User: The target is 4a-hydroxytetrahydrobiopterin dehydratase.

Target sequence: MQWNELNNTITKTFEFNSYLDGIDFVNEVANLAEQENHHPDIEIVYCKVTISLTTHDVGGLTDKDYKLAKLIDDLNI

Starting nanobody, numbered sequentially: EVQLVESGGGLVQPGGSLRLSCAASGFTDDTYRDSWVRQAPGKGLEWVSYIVEAYDFINYADSVKGRFTISRDNSKNTLYLQMNSLRAEDTASYYCARYDIDLYYEIVWGQGTLVTVSS

Structure prediction before any mutation:
């Protein structure tokens, strides 16, 4: 339930009851990423969606990473 | 001058509870990562928990998940660590630490507070 930090990256896996619910979540995350001009890595494996956040320009975690993580956690899924 | 001051350490029996406090002063109004780090006698530093309060972002080491709770009271500028179900292996000096996540300045450390878990 919490974001895991490893190698200057925070990562969280979200699980869904159906594949399409996962895709809907990905679209919501994509919209947030465009709003914030900060884009996570997204991995979809069946009904699991894994979001990874880091700031490449700095090589580490910044305010943008934590802000987007909160916005993603606040999504109503 | 920036300062972190820990308190609340002491002697407690296994299965007991303690709440540690870390009062912050002199910091500018910015976004911080606040941490608890502990050092058992004769051992290295072990990260325990951190919070980025501005974003409700909280993380715990596996060794303390479900027993420890980190929180912050912004009106008192104070970081807390509620430690429940204490074990002998939790015996350590506990330090709070703070840094500004966007300015990449050095970490500010408190002086530490000793927690001893013993029968």

Expert: All structures and binding effects discussed here are computed predictions, and none is measured.

User: Does Tyr55→Val in the binder's CDR2 weaken or strengthen its grip?

Expert: It greatly weakens the predicted grip. Tyr55 hydrogen-bonds to the target's Asp63 and lies against Asp63, Tyr66, Lys67 and Lys70 along a helix. Valine is short and has no hydroxyl, so it probably cannot cover that surface. The mutant has no reliable pose, and the starting design remains the parent.

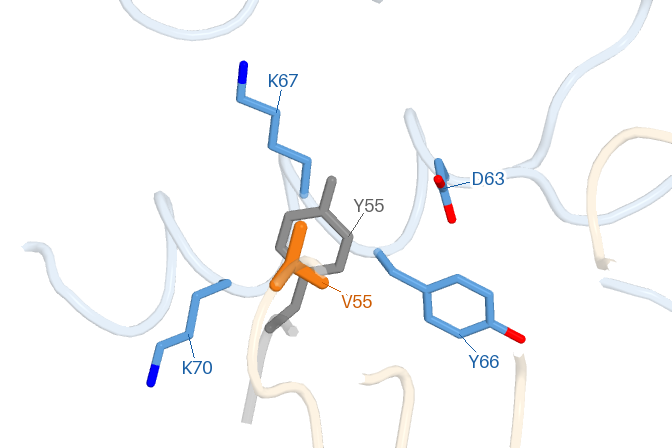
Tyr55→Val beside target Asp63, Tyr66, Lys67 and Lys70, with the old side chain gray, the new one orange and target residues blue. Throughout, dashed lines are the polar contacts of just the one model drawn; the description keeps to bonds found in a majority of the models.

User: Which direction does binding move with Tyr55→Pro?

Expert: Sharply downward in the prediction, with no settled pose. Proline offers neither tyrosine's reach nor its hydrogen bond to target Asp63, and its constrained backbone may also distort the loop.

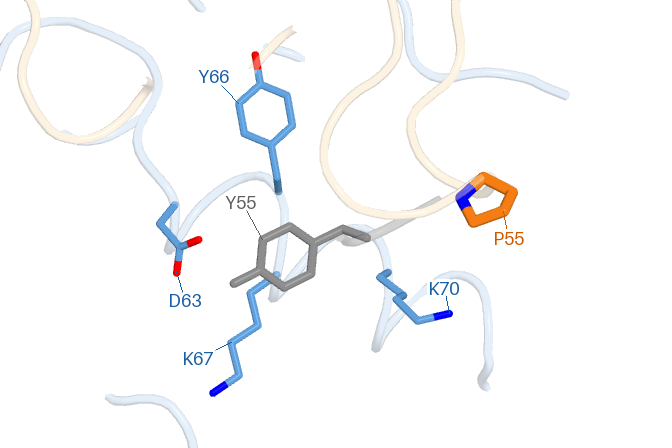
Tyr55→Pro overlaid on the parent's pose, near target Asp63, Tyr66, Lys67 and Lys70.

User: Quick check on Tyr55→Gln: gain, loss, or wash?

Expert: A large predicted loss, again without a dependable pose. Glutamine could in principle donate a hydrogen bond to target Asp63, which suggests that a polar tip cannot replace the ring's broad packing.

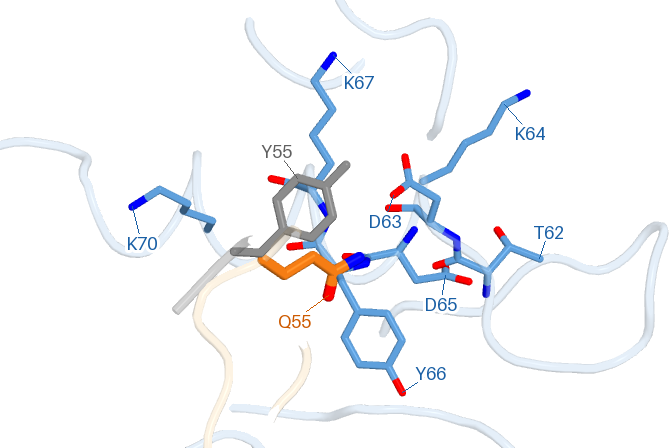
Tyr55→Gln overlaid on the parent's pose, beside target residues including Asp63, Tyr66 and Lys70.

User: Is the grip weaker or stronger with Tyr55→Glu?

Expert: Much weaker, as modelled, and the binder finds no convincing placement. Glutamate might pair with target Lys67 or Lys70, but it lacks a ring and would bring negative charge close to Asp63.

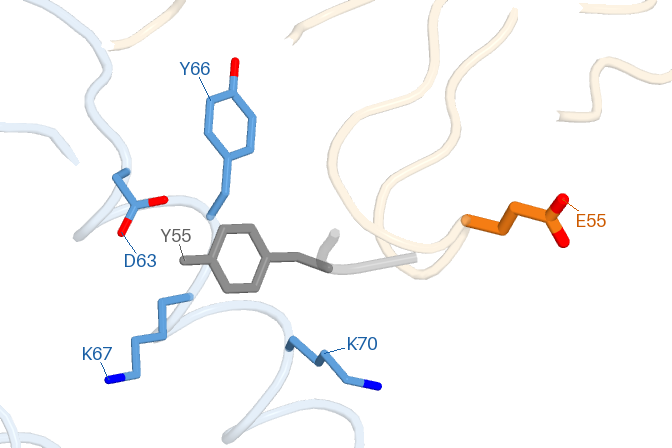
Tyr55→Glu overlaid on the parent's pose, near target Asp63, Tyr66, Lys67 and Lys70.

User: Which way does binding go with Phe57→Trp, also in CDR2?

Expert: Steeply downward, by the prediction. Phe57 nestles against the target's Trp3, Ile10, Tyr66 and Ala69, a largely hydrophobic patch. The mutant has no reliable pose, so the larger indole may simply not fit there.

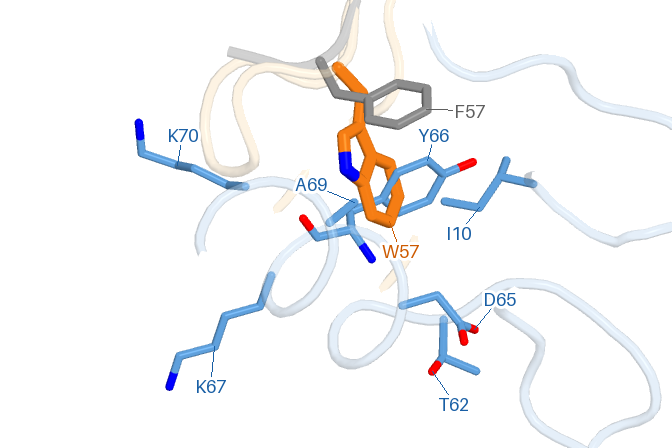
Phe57→Trp overlaid on the parent's pose, with target residues including Ile10, Tyr66 and Ala69.

User: And Ile58→Gln next door: gain, loss, or wash?

Expert: A predicted wash. Either side chain only grazes target Gln2, so this position appears to contribute little to the interface. The swap is not kept.

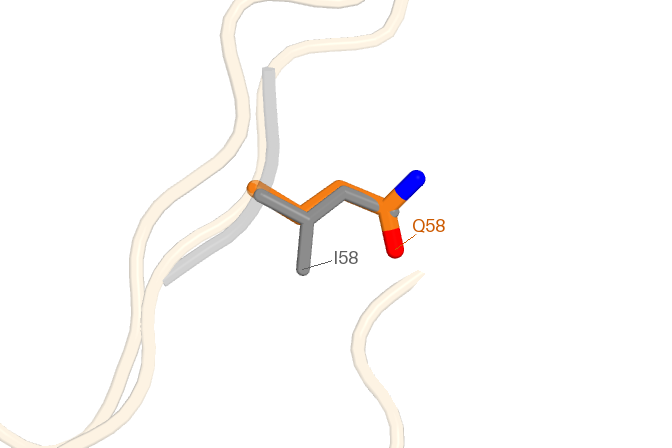
Ile58→Gln, with no target residue close enough to be drawn.

User: Do Tyr50→Leu, Phe57→Tyr and Ile101→Tyr together loosen or tighten the grip?

Expert: They are predicted to loosen it greatly. In the parent, Tyr50 in CDR2 hydrogen-bonds to target Glu5 and rests on Tyr66, while Ile101 in CDR3 touches Asp63 and Tyr66. Leucine cannot make that bond, Tyr57 brings a hydroxyl to a hydrophobic patch, and Tyr101 adds bulk. No trustworthy pose emerges, and no single swap can be blamed.

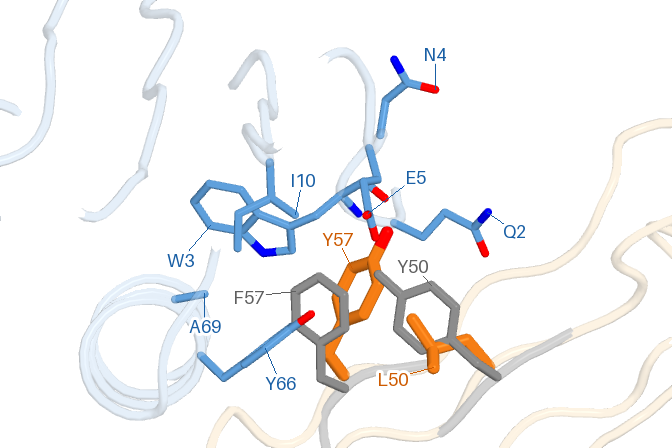
Phe57→Tyr and Tyr50→Leu overlaid on the parent's pose, near target Trp3, Glu5, Ile10 and Tyr66.

User: Where does binding move with Arg33→Tyr, Phe57→Tyr and Ile58→Val?

Expert: Far downward in the prediction, leaving the pose uncertain. Arg33 in CDR1 forms a salt bridge with target Glu5 and a hydrogen bond to Tyr66, and tyrosine cannot supply the charge. Tyr57 is also suspect, since it appears in the previous mutant too, but neither isolates it.

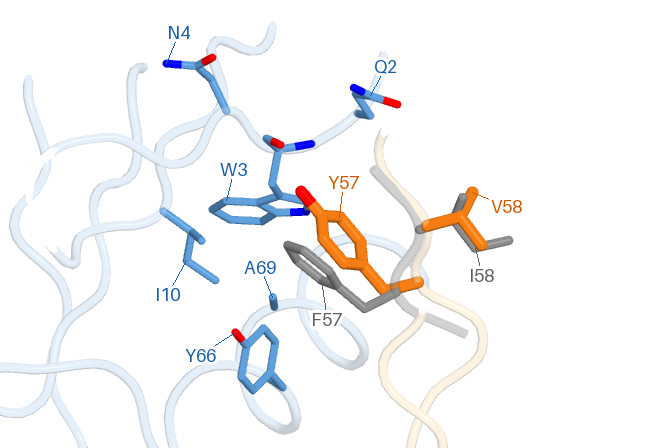
Phe57→Tyr and Ile58→Val overlaid on the parent's pose, near target Gln2, Trp3, Ile10 and Tyr66.

User: Gain, loss, or wash for Tyr55→His?

Expert: A wash, as computed. Histidine keeps the hydrogen bond to target Asp63 and the packing on Asp63, Tyr66 and Lys67, giving up only Lys70. Set against valine, proline, glutamine and glutamate, this suggests that the position needs a flat aromatic ring able to donate a hydrogen bond. The parent keeps Tyr55.

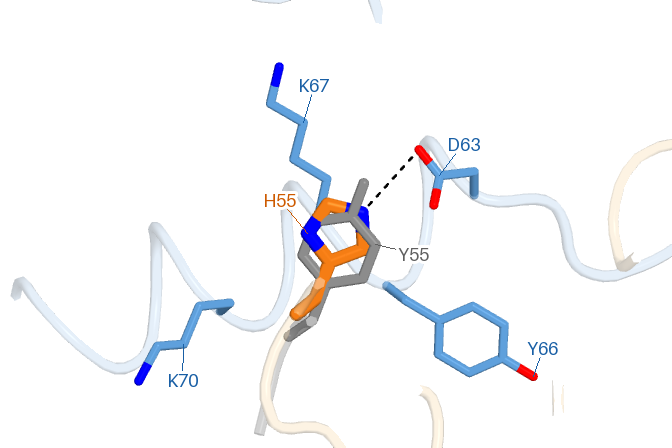
Tyr55→His beside target Asp63, Tyr66, Lys67 and Lys70.

User: Does Val52→Leu in CDR2 weaken or strengthen the grip?

Expert: It weakens the predicted grip. Val52 sits against target Tyr66, and with leucine the pose is no longer dependable. Both are hydrophobic, so leucine's extra length or different branching is the likely trouble.

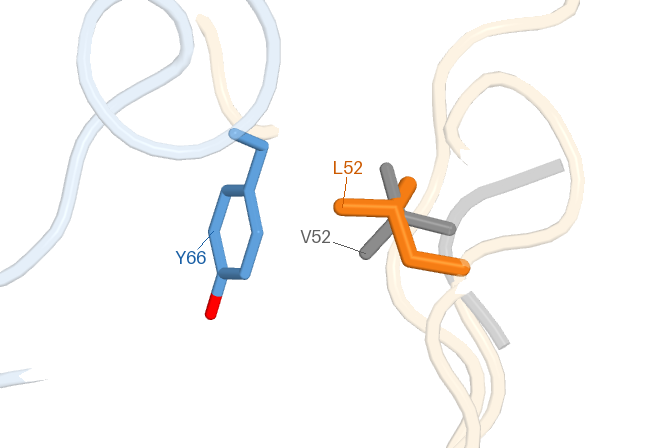
Val52→Leu beside target Tyr66.

User: Which direction with Phe57→Asn plus Ile101→Thr?

Expert: Strongly downward, the prediction says, with no secure placement. Both swaps put smaller, polar side chains where hydrophobic ones touch target Tyr66, and Phe57 also covers Trp3, Ile10 and Ala69. Lost nonpolar packing is a plausible cause, though each swap's share is unknown.

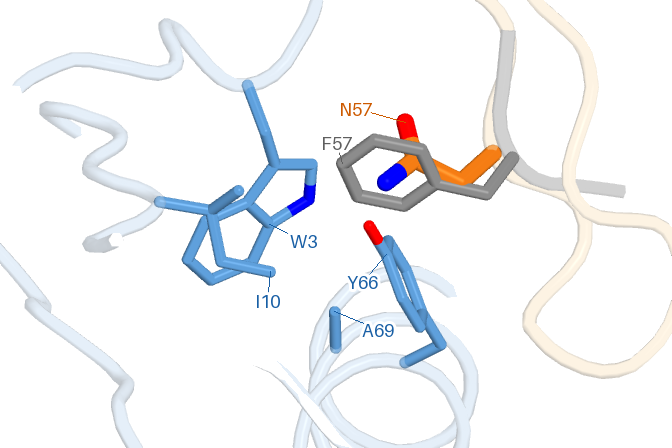
Phe57→Asn overlaid on the parent's pose, near target Trp3, Ile10, Tyr66 and Ala69.

User: Quick check on Val52→Thr with Asp102→Leu and Tyr104→Leu in CDR3: gain, loss, or wash?

Expert: A large predicted loss. Leu102 removes a negative charge that sits near the target's Asp63, which might seem helpful. But Thr52 puts a hydroxyl where valine meets Tyr66, and Leu104 replaces a ring resting on target Val58. With no reliable pose, these effects cannot be separated.

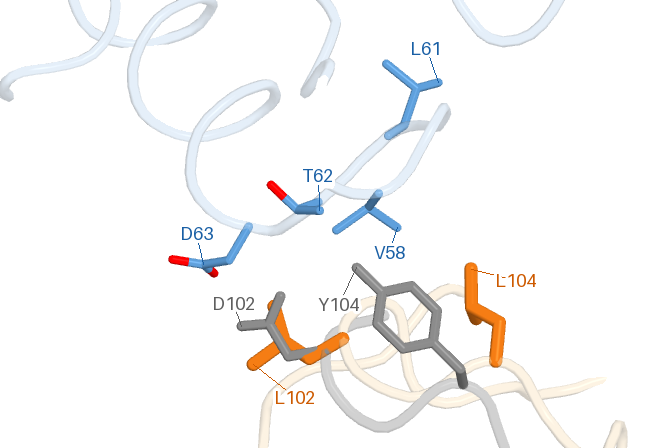
Tyr104→Leu and Asp102→Leu overlaid on the parent's pose, near target Val58, Leu61, Thr62 and Asp63.

User: Is the grip looser or tighter with Asn59→Trp in CDR2?

Expert: Tighter, as modelled. Asn59 hydrogen-bonds to target Gln2 and the backbone of Trp3. Tryptophan gives up both bonds and lies against Asn4 and Glu5 on the adjoining strand, while the binder's Tyr50 gains a hydrogen bond to target Tyr66. The new contacts apparently outweigh the old. This mutant becomes the parent.

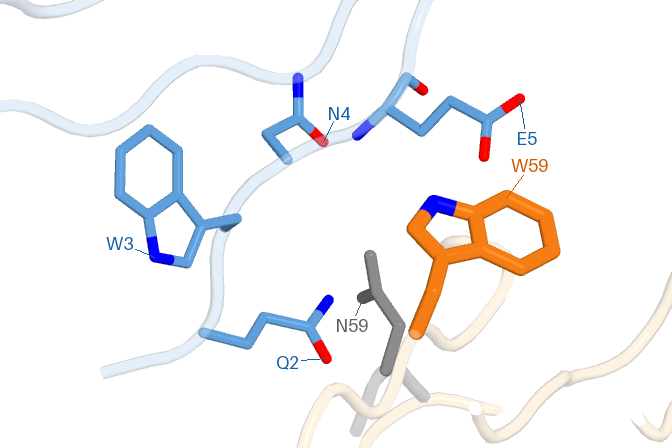
Asn59→Trp beside target Gln2, Trp3, Asn4 and Glu5.

User: Which way does binding move with Tyr104→Arg?

Expert: Predicted binding stays flat. In this parent, Tyr104 only brushes target Val58, Gly60 and Leu61, and arginine likewise skims Val58 and Leu61. There seems little to lose or gain at this edge, and the parent is unchanged.

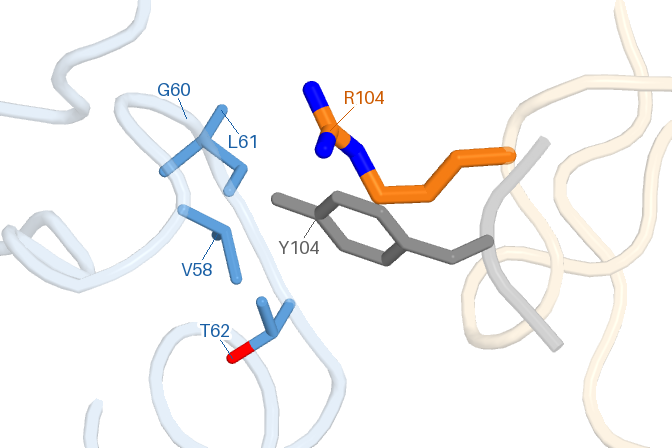
Tyr104→Arg near target Val58, Gly60, Leu61 and Thr62.

User: Trp59→Thr, Ile101→Val and Tyr104→Arg together: gain, loss, or wash?

Expert: A predicted gain. Thr59 trades tryptophan's packing for the hydrogen bonds that asparagine made, to target Gln2 and the Trp3 backbone. Val101 still touches Asp63 and Tyr66, Arg104 has no lasting contact, and the binder's Asp102 gains a hydrogen bond to the Asp63 backbone. Arg104 alone changes little, which points toward the other two swaps or the combination. All three carry forward.

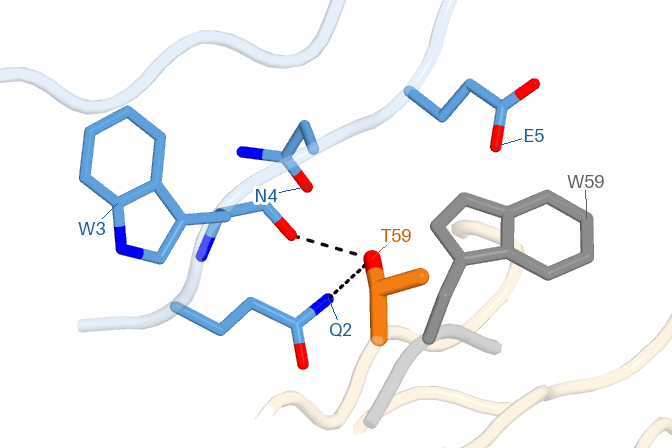
Trp59→Thr beside target Gln2, Trp3, Asn4 and Glu5.

User: Does Arg33→Lys weaken or strengthen the grip?

Expert: It strengthens the predicted grip. Lysine keeps the salt bridge with target Glu5 but drops the hydrogen bond to Tyr66. The binder's Val101 now touches target Thr62 and its Arg104 touches Val58, while Asp102 loses its bond to the Asp63 backbone. The slimmer cation may let CDR3 settle differently, though these mixed changes give no clear cause. Lys33 joins the parent.

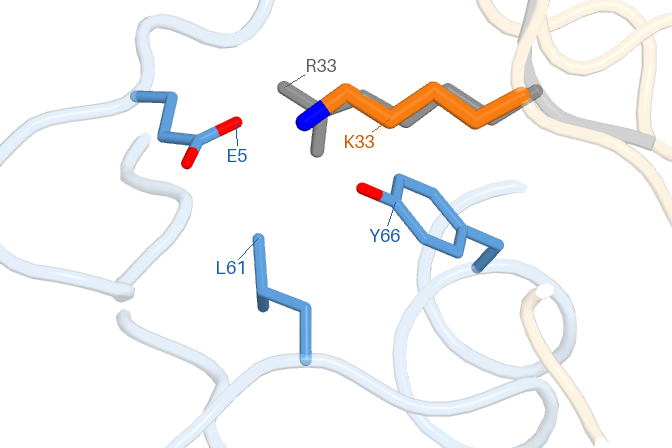
Arg33→Lys near target Glu5, Leu61 and Tyr66.

User: Which direction does binding take with Ala54→Glu in CDR2 and Tyr99→Asn in CDR3?

Expert: Upward in the prediction. Neither position holds a steady contact with the target before or after, so the effect is presumably indirect. The binder's framework Lys65 gains a hydrogen bond to target Asn4, and Asp102 regains its bond to the Asp63 backbone while shedding the close approach of their like charges. The new packing on Thr62 and Val58 disappears. Both swaps are kept, and neither can be credited alone.

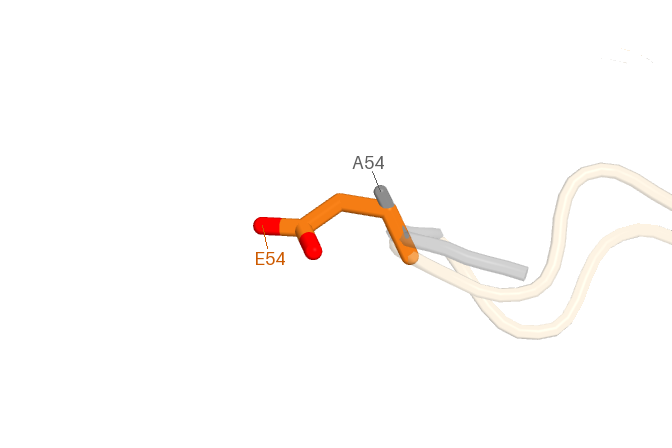
Ala54→Glu, with no target residue near enough to be drawn.

User: Lys33→Arg with Asp102→Arg: gain, loss, or wash?

Expert: A large predicted loss. In this parent, Lys33 only grazes target Glu5 and Tyr66, as does its replacement. Arg102 might be expected to pair with target Asp63, but it merely leans on it, and the backbone hydrogen bond goes. The binder's Arg104 touches Val58 again, but Tyr55 loses its bond to Asp63 and Thr59 its bond to Gln2. That suggests a disturbance across the interface, to which either swap may contribute. Neither is kept.

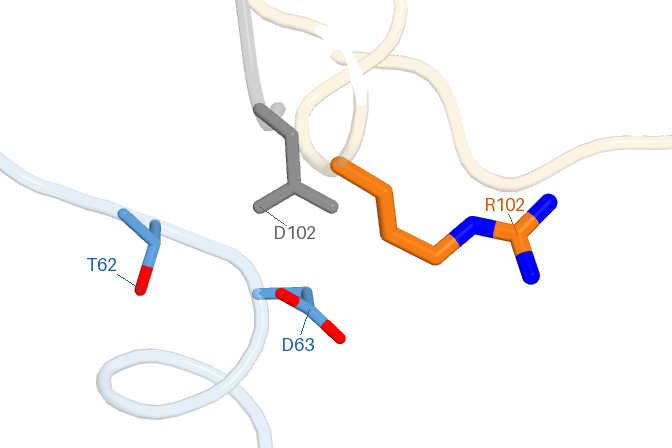
Asp102→Arg beside target Thr62 and Asp63.

User: Which design comes out best overall?

Expert: The parent carrying Arg33→Lys, Ala54→Glu, Asn59→Thr, Tyr99→Asn, Ile101→Val and Tyr104→Arg. It is predicted to bind far better than the starting design, with a confidently modelled interface.

Its sequence is: EVQLVESGGGLVQPGGSLRLSCAASGFTDDTYKDSWVRQAPGKGLEWVSYIVEEYDFITYADSVKGRFTISRDNSKNTLYLQMNSLRAEDTASYYCARNDVDLRYEIVWGQGTLVTVSS

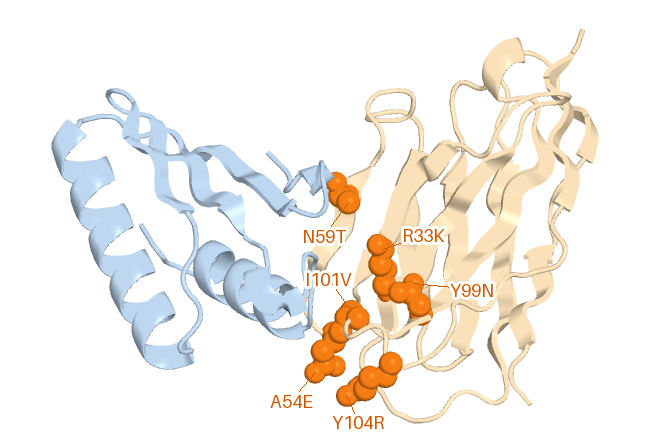
The whole final complex, with the target pale blue, the binder pale orange and side chains that differ from the start as orange spheres.

User: What does this target want from a binder?

Expert: The predictions favor close packing around the target's Tyr66, mostly from CDR2. That means a hydrogen-bonding aromatic at binder position 55, tyrosine or histidine, phenylalanine at 57 on the hydrophobic patch, and compact valine at 52. Tyr50 bonds to target Glu5 and Tyr66, and valine or isoleucine at 101 covers Asp63 and Tyr66.

Around that core, they favor polar contacts: binder Asp56 with target Lys70, Thr59 and the Tyr60 backbone with Gln2, Lys65 with Asn4, and Asp102 with the Asp63 backbone. Position 59 also accepts tryptophan, lysine is preferred to arginine at 33, and positions 58 and 104 look tolerant.

They disfavor losing the ring at 55 and adding bulk at 52 or 57. Polar replacements at 52 and 57, and leucine or arginine at 102, also fare badly in the predictions, though they appear only alongside other swaps.